The target is a DUF2914 domain-containing protein from Balneolaceae, and the sequence used here may be a single domain of it. The site comprises target residues E79, K81, K99 and K100 in strands, and D51, G53, I101, L102, P103, T104, W105 and E130 in loops.

Target sequence: MKKITLTLVFISLFAISELHAQQQLELSTIQFGTAVENRELVGADSTFSTDVGTVFCYTHVTGGQDTTEIAHVWYYQDEEKARVSLGVRSSDWRTWSSKKILPTWAGEWNVRVEDAEGNVLGSSSFIINE

The starting design is a 75-residue minibinder: QYYLKPPEGASPEKKLEYLYDQIEKHKEYLATNSEKARIVREEIIKYALEQAKKHNDPKIIKSAEFVIEEALSLQ

The predicted pose of the binder on its target:
Amino acid sequence: MKKITLTLVFISLFAISELHAQQQLELSTIQFGTAVENRELVGADSTFSTDVGTVFCYTHVTGGQDTTEIAHVWYYQDEEKARVSLGVRSSDWRTWSSKKILPTWAGEWNVRVEDAEGNVLGSSSFIINE
Amino acid sequence: QYYLKPPEGASPEKKLEYLYDQIEKHKEYLATNSEKARIVREEIIKYALEQAKKHNDPKIIKSAEFVIEEALSLQ
């Protein structure tokens, strides 16, 4: 085997290693608010009234690729109320979902963020006050 | 058969919550153009209106509006 051939194999193994290190999907931030305008969260808070109408869950995800997907899983007092699949199109991506909140749904809400395999990337809670 | 009648003994709040949850659960079916899906959507709307008329309570009225709006959005 010639020296040039061994060098190409070594470079290829190094490049493969770098690709694997760049594929870790992570949840950077998760926030709640009252709207999304111009791709920015509006009315950010952790508490809302039963009159809020709709709450938005705004997530910043890193380490994704063009084909990556996540899910926002909405829970009311530990009961799953919605599961929203969302595309992640780059290694630094912001995406959101929203949920209509019935006036009778006071209490604790949680959104769990999952990857395509169902692994939990993170979660956060908000409170609906009467 | 998609008969989505709320439990008879439930409070008005729980009846409307049940209807909302059933619309979300069966959204794909309820959005079809079938005659059965149309009848179910119309029954949900009628029931929510009856609850709003029967109870003079802003929370119940608003919840009924959400149910009606969700049912009307399917199509």

Binding has not been measured, and every structure and outcome below is computed. Mutations are always in the binder, and each variant is built on the running best and compared with it.

## Y20L

Y20 sits in binder helix 1. The starting design has no reliable placement on the target, so the tyrosine has no contacts to assign. The prediction for Y20L is a large gain in affinity, and it becomes the running best. L20 nestles against target K100, L102 and W105. A compact hydrophobic side chain probably fits this patch better than a long, hydroxyl-tipped ring.

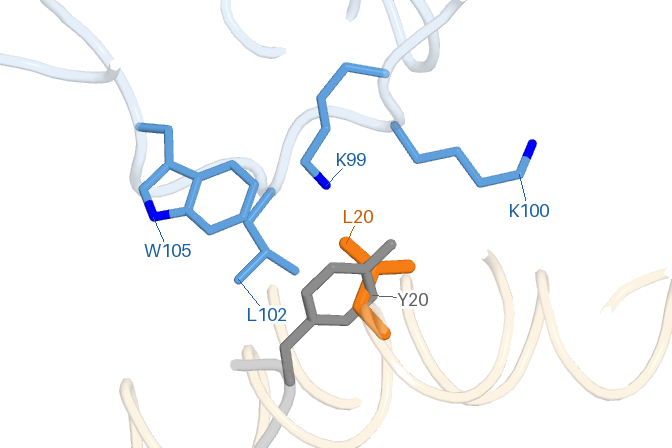
Y20L beside target K99, K100, L102 and W105, with the old side chain gray, the new one orange and the target's residues blue. In every panel, a dashed line is a polar contact in that particular model; the description keeps to bonds found in a majority of the models.

## S63E

S63, in helix 3, only grazes target L102, P103 and T104. S63E leaves an about equally good binder in the model and is not kept. E63 rests on target T104 and hydrogen-bonds to it, but binder L20 loses target W105, and binder K62 loses its salt bridge to target D51. The gains and losses may cancel.

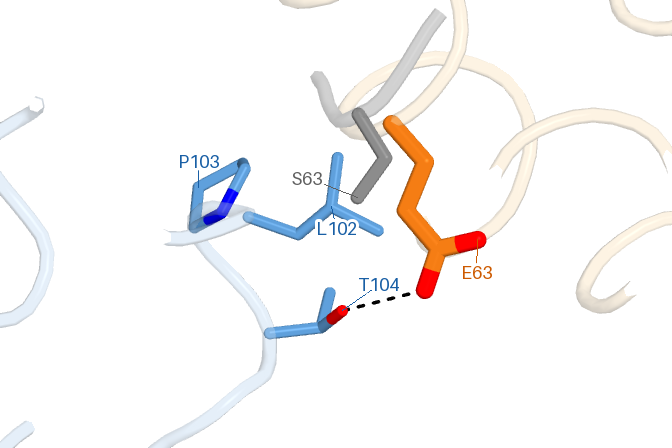
S63E with target L102, P103 and T104.

## F66D

F66, in helix 3, lies against target G53, K100, I101, L102 and P103. F66D is expected to lower affinity sharply and is dropped. The model can no longer place the binder with confidence, probably because a small charged group cannot cover this largely nonpolar surface.

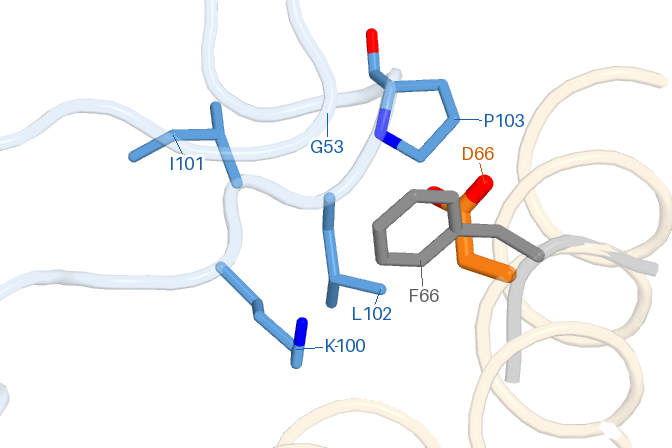
F66D laid onto the earlier design's pose, with target G53 and K100 to P103.

## E24R and F66I

E24, in helix 1, forms a salt bridge with target K99, touches K100 and hydrogen-bonds to its backbone. F66 covers target G53 and K100 to P103. The predicted result is a large loss in affinity, with no dependable pose. Arginine would bring positive charge toward the lysines, and isoleucine lacks a flat ring, so either could be responsible.

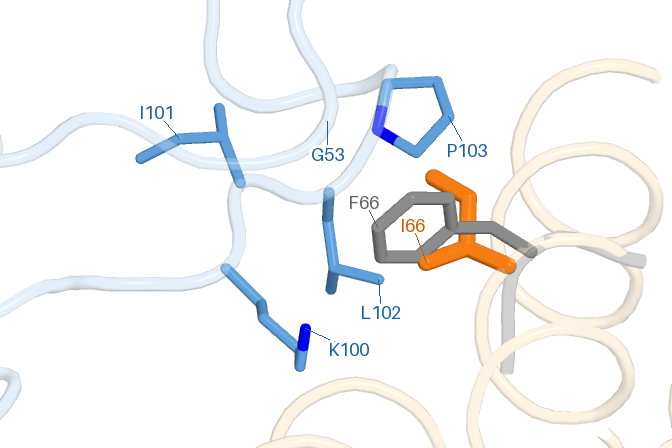
F66I laid onto the earlier design's pose, with target G53 and K100 to P103.

## F66Y

The F66 ring rests on target G53 and K100 to P103. F66Y leaves predicted binding about as strong, and the running best stands. Y66 keeps these contacts except I101 and adds a hydrogen bond to the G53 backbone, while binder E13 reaches target T104. The shared six-membered ring likely does most of the work.

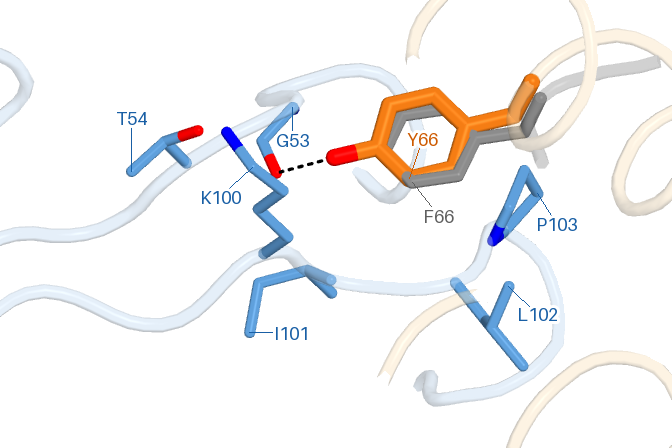
F66Y with target G53, T54 and K100 to P103.

## F66H

This mutation puts histidine in place of the ring covering target G53 and K100 to P103. F66H is expected to cut affinity heavily and is discarded. No trustworthy pose emerges. Histidine is aromatic but smaller and more polar, which suggests that the patch needs a broad hydrophobic face.

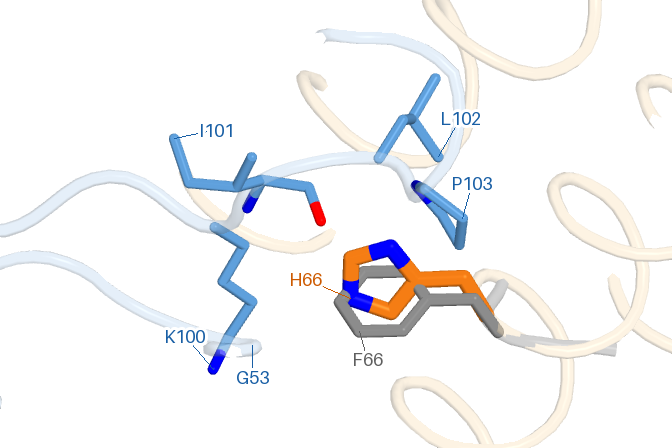
F66H laid onto the earlier design's pose, with target G53 and K100 to P103.

## F66N and E70R

F66 and its helix 3 neighbor E70 both touch target K100, E70 also through a salt bridge. The model points to a large loss in affinity and gives no settled pose. Asparagine removes the ring, and arginine turns an attraction into a likely repulsion. Their effects cannot be separated.

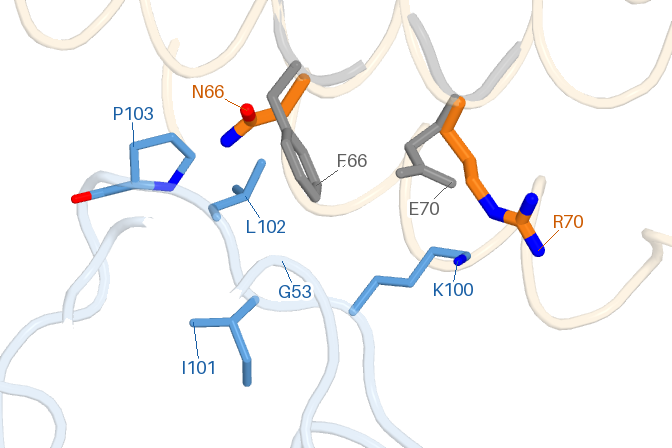
F66N and E70R laid onto the earlier design's pose, with target G53 and K100 to P103.

## R41K

R41, in helix 2, has no consistent contact with the target. R41K leaves the binder about as good in the prediction and is not adopted. K41 also stays clear, and it preserves the charge. Elsewhere, binder E13 gains target T104 as binder K59 loses it, and binder E24 loses its salt bridge and backbone hydrogen bond. Modelled contacts can therefore shift without changing the outcome.

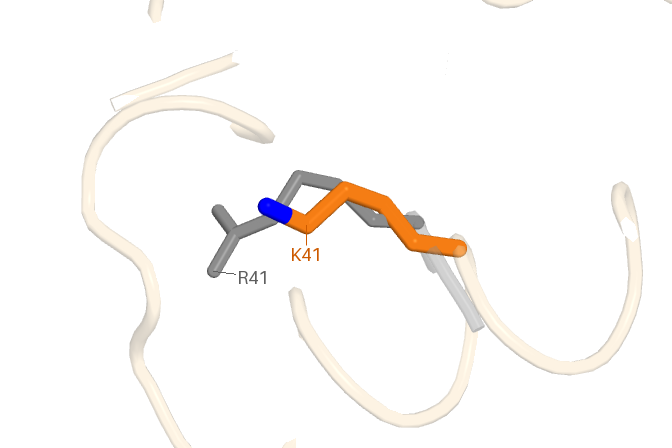
R41K, with no target residue close enough to draw.

## L20I and E70K

L20 sits against target K100, L102 and W105, and E70 pairs with target K100. Together, L20I and E70K are expected to lower affinity greatly, and the variant is dropped. Its placement is unreliable. Isoleucine branches closer to the backbone and may fit poorly, while K70 would face a like charge. Either or both may matter.

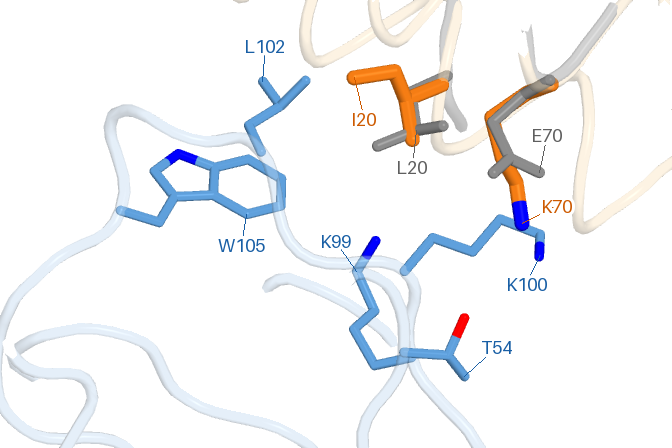
L20I and E70K laid onto the earlier design's pose, with target T54, K99, K100, L102 and W105.

## E17W and E24Y

E17, in helix 1, touches target W105 and forms a salt bridge with K81, though it also lies near the like-charged E79. E24 engages target K99 and K100. The forecast for the pair is a large loss in affinity, with no credible pose. Both swaps put bulky neutral rings where acids met lysines, and this variant cannot apportion the blame.

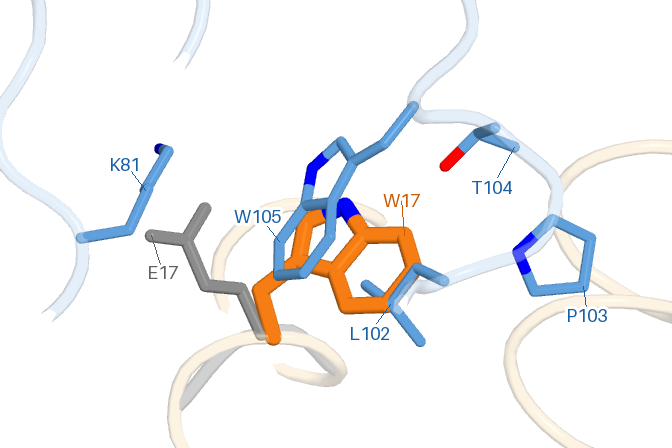
E17W laid onto the earlier design's pose, with target K81 and L102 to W105.

## E24Y

E24 bridges to target K99 and hydrogen-bonds to the K100 backbone. On its own, E24Y leaves a much weaker predicted binder and is not kept. The pose again becomes uncertain, probably because tyrosine is bulkier and cannot pair with the lysine's charge. This mutation alone could account for the previous result, so the effect of E17W remains unknown.

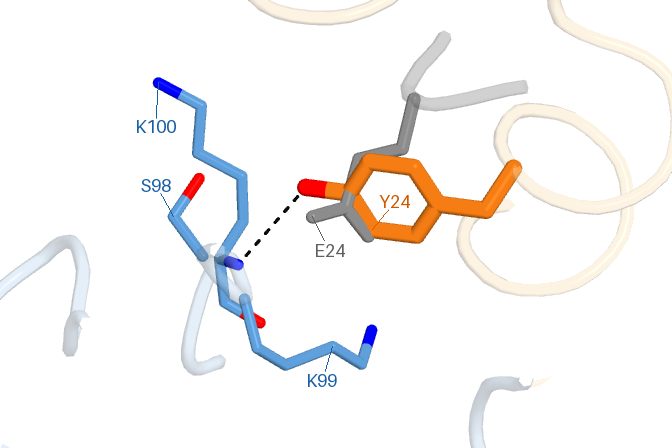
E24Y with target S98, K99 and K100.

## E24D and K59S

E24 reaches target K99 and the K100 backbone, and K59, in helix 3, leans on target T104. The pair is expected to lower affinity and is set aside. D24 forms a salt bridge with target K100 instead, and S59 only brushes T104. Binder E70 loses its own bridge to K100, while binder L20 and F66 lose target W105 and I101, respectively. The shorter acid may lack the necessary reach, though K59S could contribute.

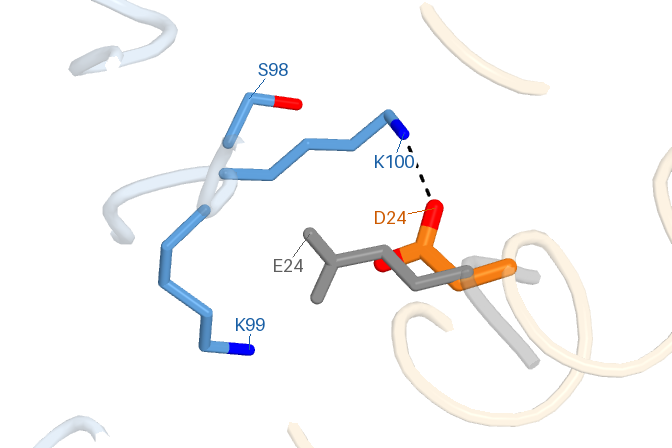
E24D with target S98, K99 and K100.

## K15L

K15, in helix 1, makes no lasting contact with the target. The prediction for K15L is a gain in affinity, and it joins Y20L in the running best. L15 does not engage the target either, and binder K59 and F66 lose target T104 and I101, respectively. The contacts do not explain the gain, though leucine may steady the binder's own fold.

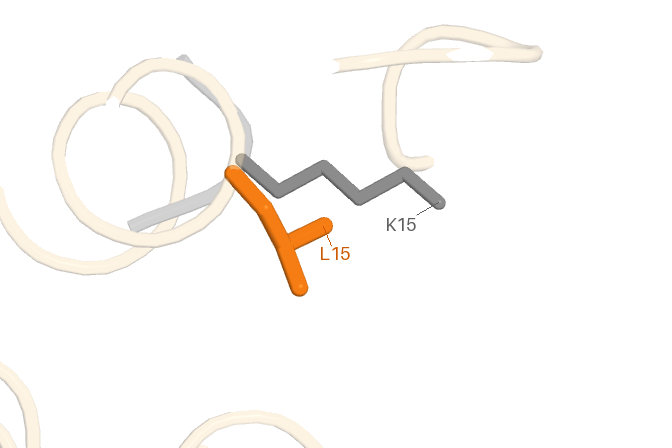
K15L, with no target residue close enough to draw.

## E17Q

E17 touches target K81 and W105, pairing with the K81 charge while lying close to E79. E17Q leaves the binder far weaker in the model and is dropped. Q17 keeps the packing and hydrogen-bonds to K81, and binder E13 gains a hydrogen bond to target W105. Since the shape hardly changes, the lost salt bridge is the likely cause, outweighing any relief from repulsion by E79.

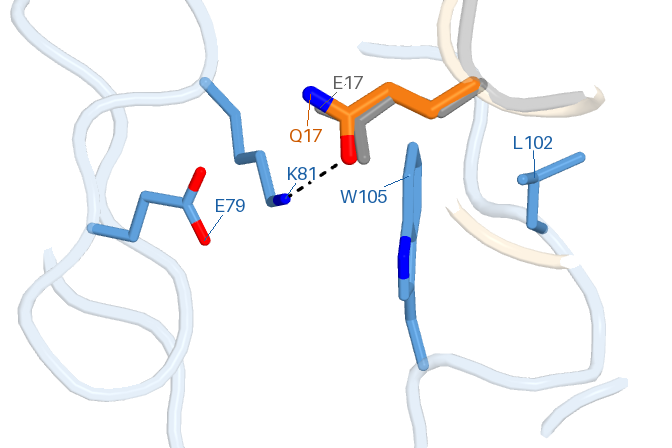
E17Q with target E79, K81, L102 and W105.

## K14N and E70W

K14, in helix 1, forms a salt bridge with target E79 near the like-charged K81, and E70 forms one with target K100. The combination is expected to lower affinity steeply and is discarded. N14 has no stable contact, and W70 merely rests on K100. Binder L20 loses target K100, and binder E24 loses its hydrogen bond to that residue's backbone. The missing charge pairs are a plausible cause, but neither mutation is isolated.

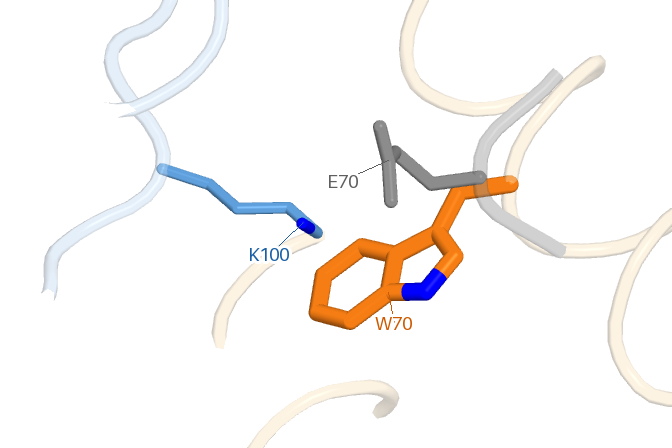
E70W with target K100.

## P12A and H55S

Neither P12, in helix 1, nor H55, in a loop, touches the target consistently. The model indicates a gain in affinity, and both mutations enter the running best. The new residues also stay off the target, but binder E13 now rests on target T104 and hydrogen-bonds to T104 and W105, while binder F66 loses target L102. Replacing proline may let neighboring E13 settle differently, although the credit belongs to the pair.

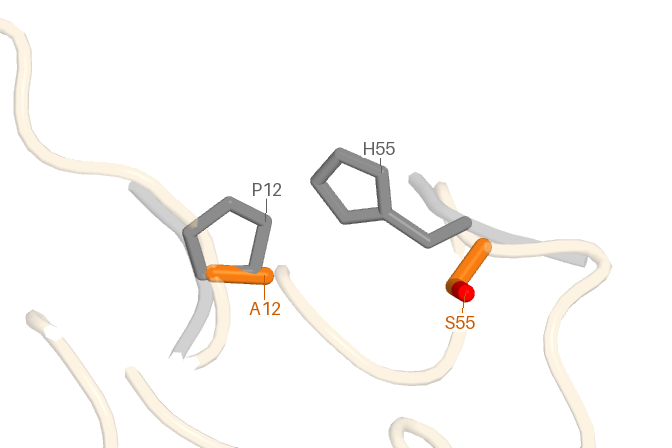
P12A and H55S, with no target residue close enough to draw.

## I61M and F66D

I61, in helix 3, has no regular target contact, and F66 now covers target G53, K100 and P103. These mutations leave a far weaker predicted binder and are not carried forward. M61 stays off the interface, and D66 only skims target I101, L102 and P103. Binder E13 and E24 lose their hydrogen bonds to the target. Given its earlier result alone, F66D is the likelier cause.

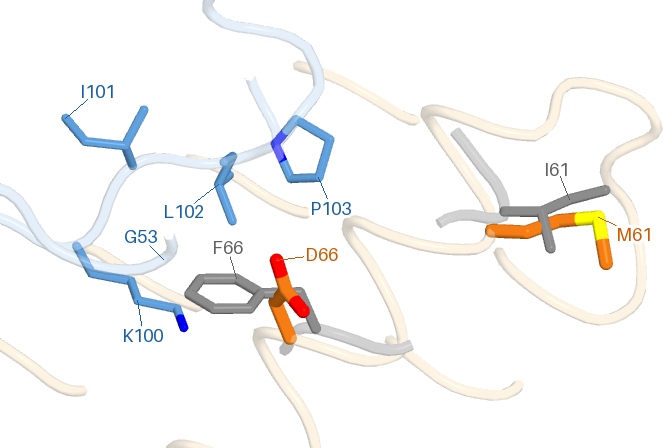
F66D and I61M with target G53 and K100 to P103.

## K62R

K62, in helix 3, forms a salt bridge with target D51 and lies against P103. K62R is expected to leave affinity essentially intact, so the running best stands. R62 retains both interactions and adds a hydrogen bond to target T50. Either long, positive side chain appears to serve.

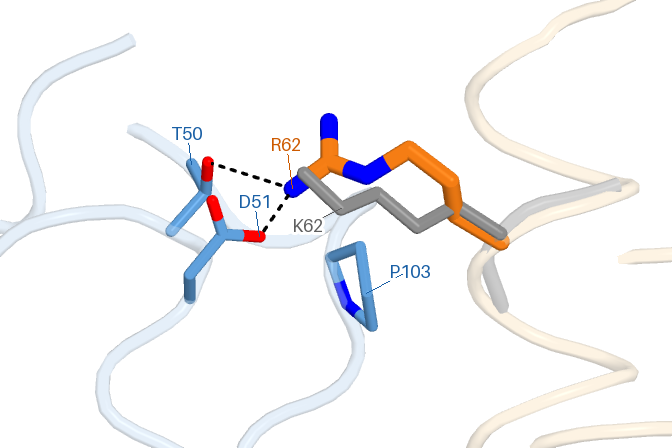
K62R with target T50, D51 and P103.

## V67I and E70D

V67, in helix 3, just reaches target L102, and E70 pairs with target K100. The prediction is a loss in affinity, and the variant is not kept. Binder I67 and F66 now pack against L102, but D70 touches K100 without a salt bridge. Binder F66 also loses target P103, and binder E13 loses its hydrogen bonds. Aspartate may be too short, or isoleucine may nudge the helix out of position.

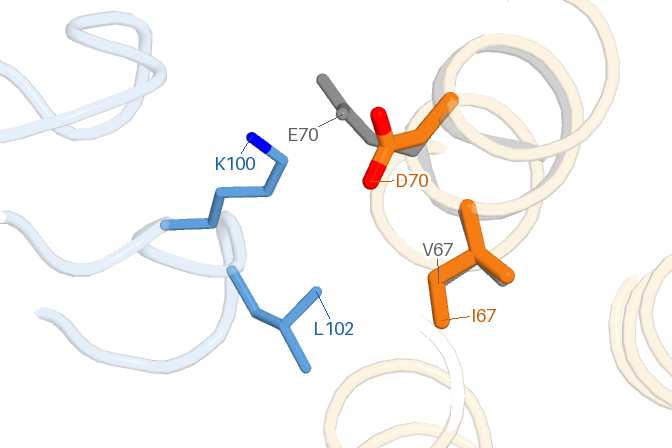
E70D and V67I with target K100 and L102.

## The final design

The best design overall carries P12A, K15L, Y20L and H55S. It has a confidently modelled interface and is predicted to bind far better than the start.

Final sequence: QYYLKPPEGASAEKLLEYLLDQIEKHKEYLATNSEKARIVREEIIKYALEQAKKSNDPKIIKSAEFVIEEALSLQ

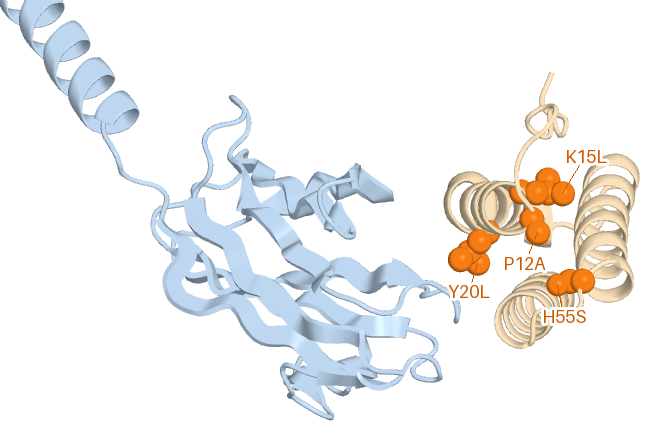
The final complex, with the target pale blue, the binder pale orange and the side chains that differ from the start as orange spheres.

## What the target wants

The predictions favor a hydrophobic center presented by binder helices 1 and 3. Position 20 suits leucine, against target K100, L102 and W105. Position 66 needs a broad ring, phenylalanine or tyrosine, over target G53, K100 and P103.

Around that center, they favor complementary charges. Binder E17 pairs with target K81, and binder E24 with target K99, and both have support from single mutations. Binder E70 pairs with target K100, and binder K14 with target E79, though these positions are only changed alongside others. Lysine or arginine at binder position 62 meets target D51. In the final model, binder K59 also pairs with target E130, and binder E13 hydrogen-bonds to target T104 and W105.

The models argue against tyrosine at position 20, small or charged replacements such as histidine or aspartate at 66, and loss of the acid at 17 or 24. Less directly, they disfavor shortening or reversing the charge of the acids at 24 and 70. An added hydrogen bond does not by itself raise predicted affinity, whereas mutations away from the interface sometimes do.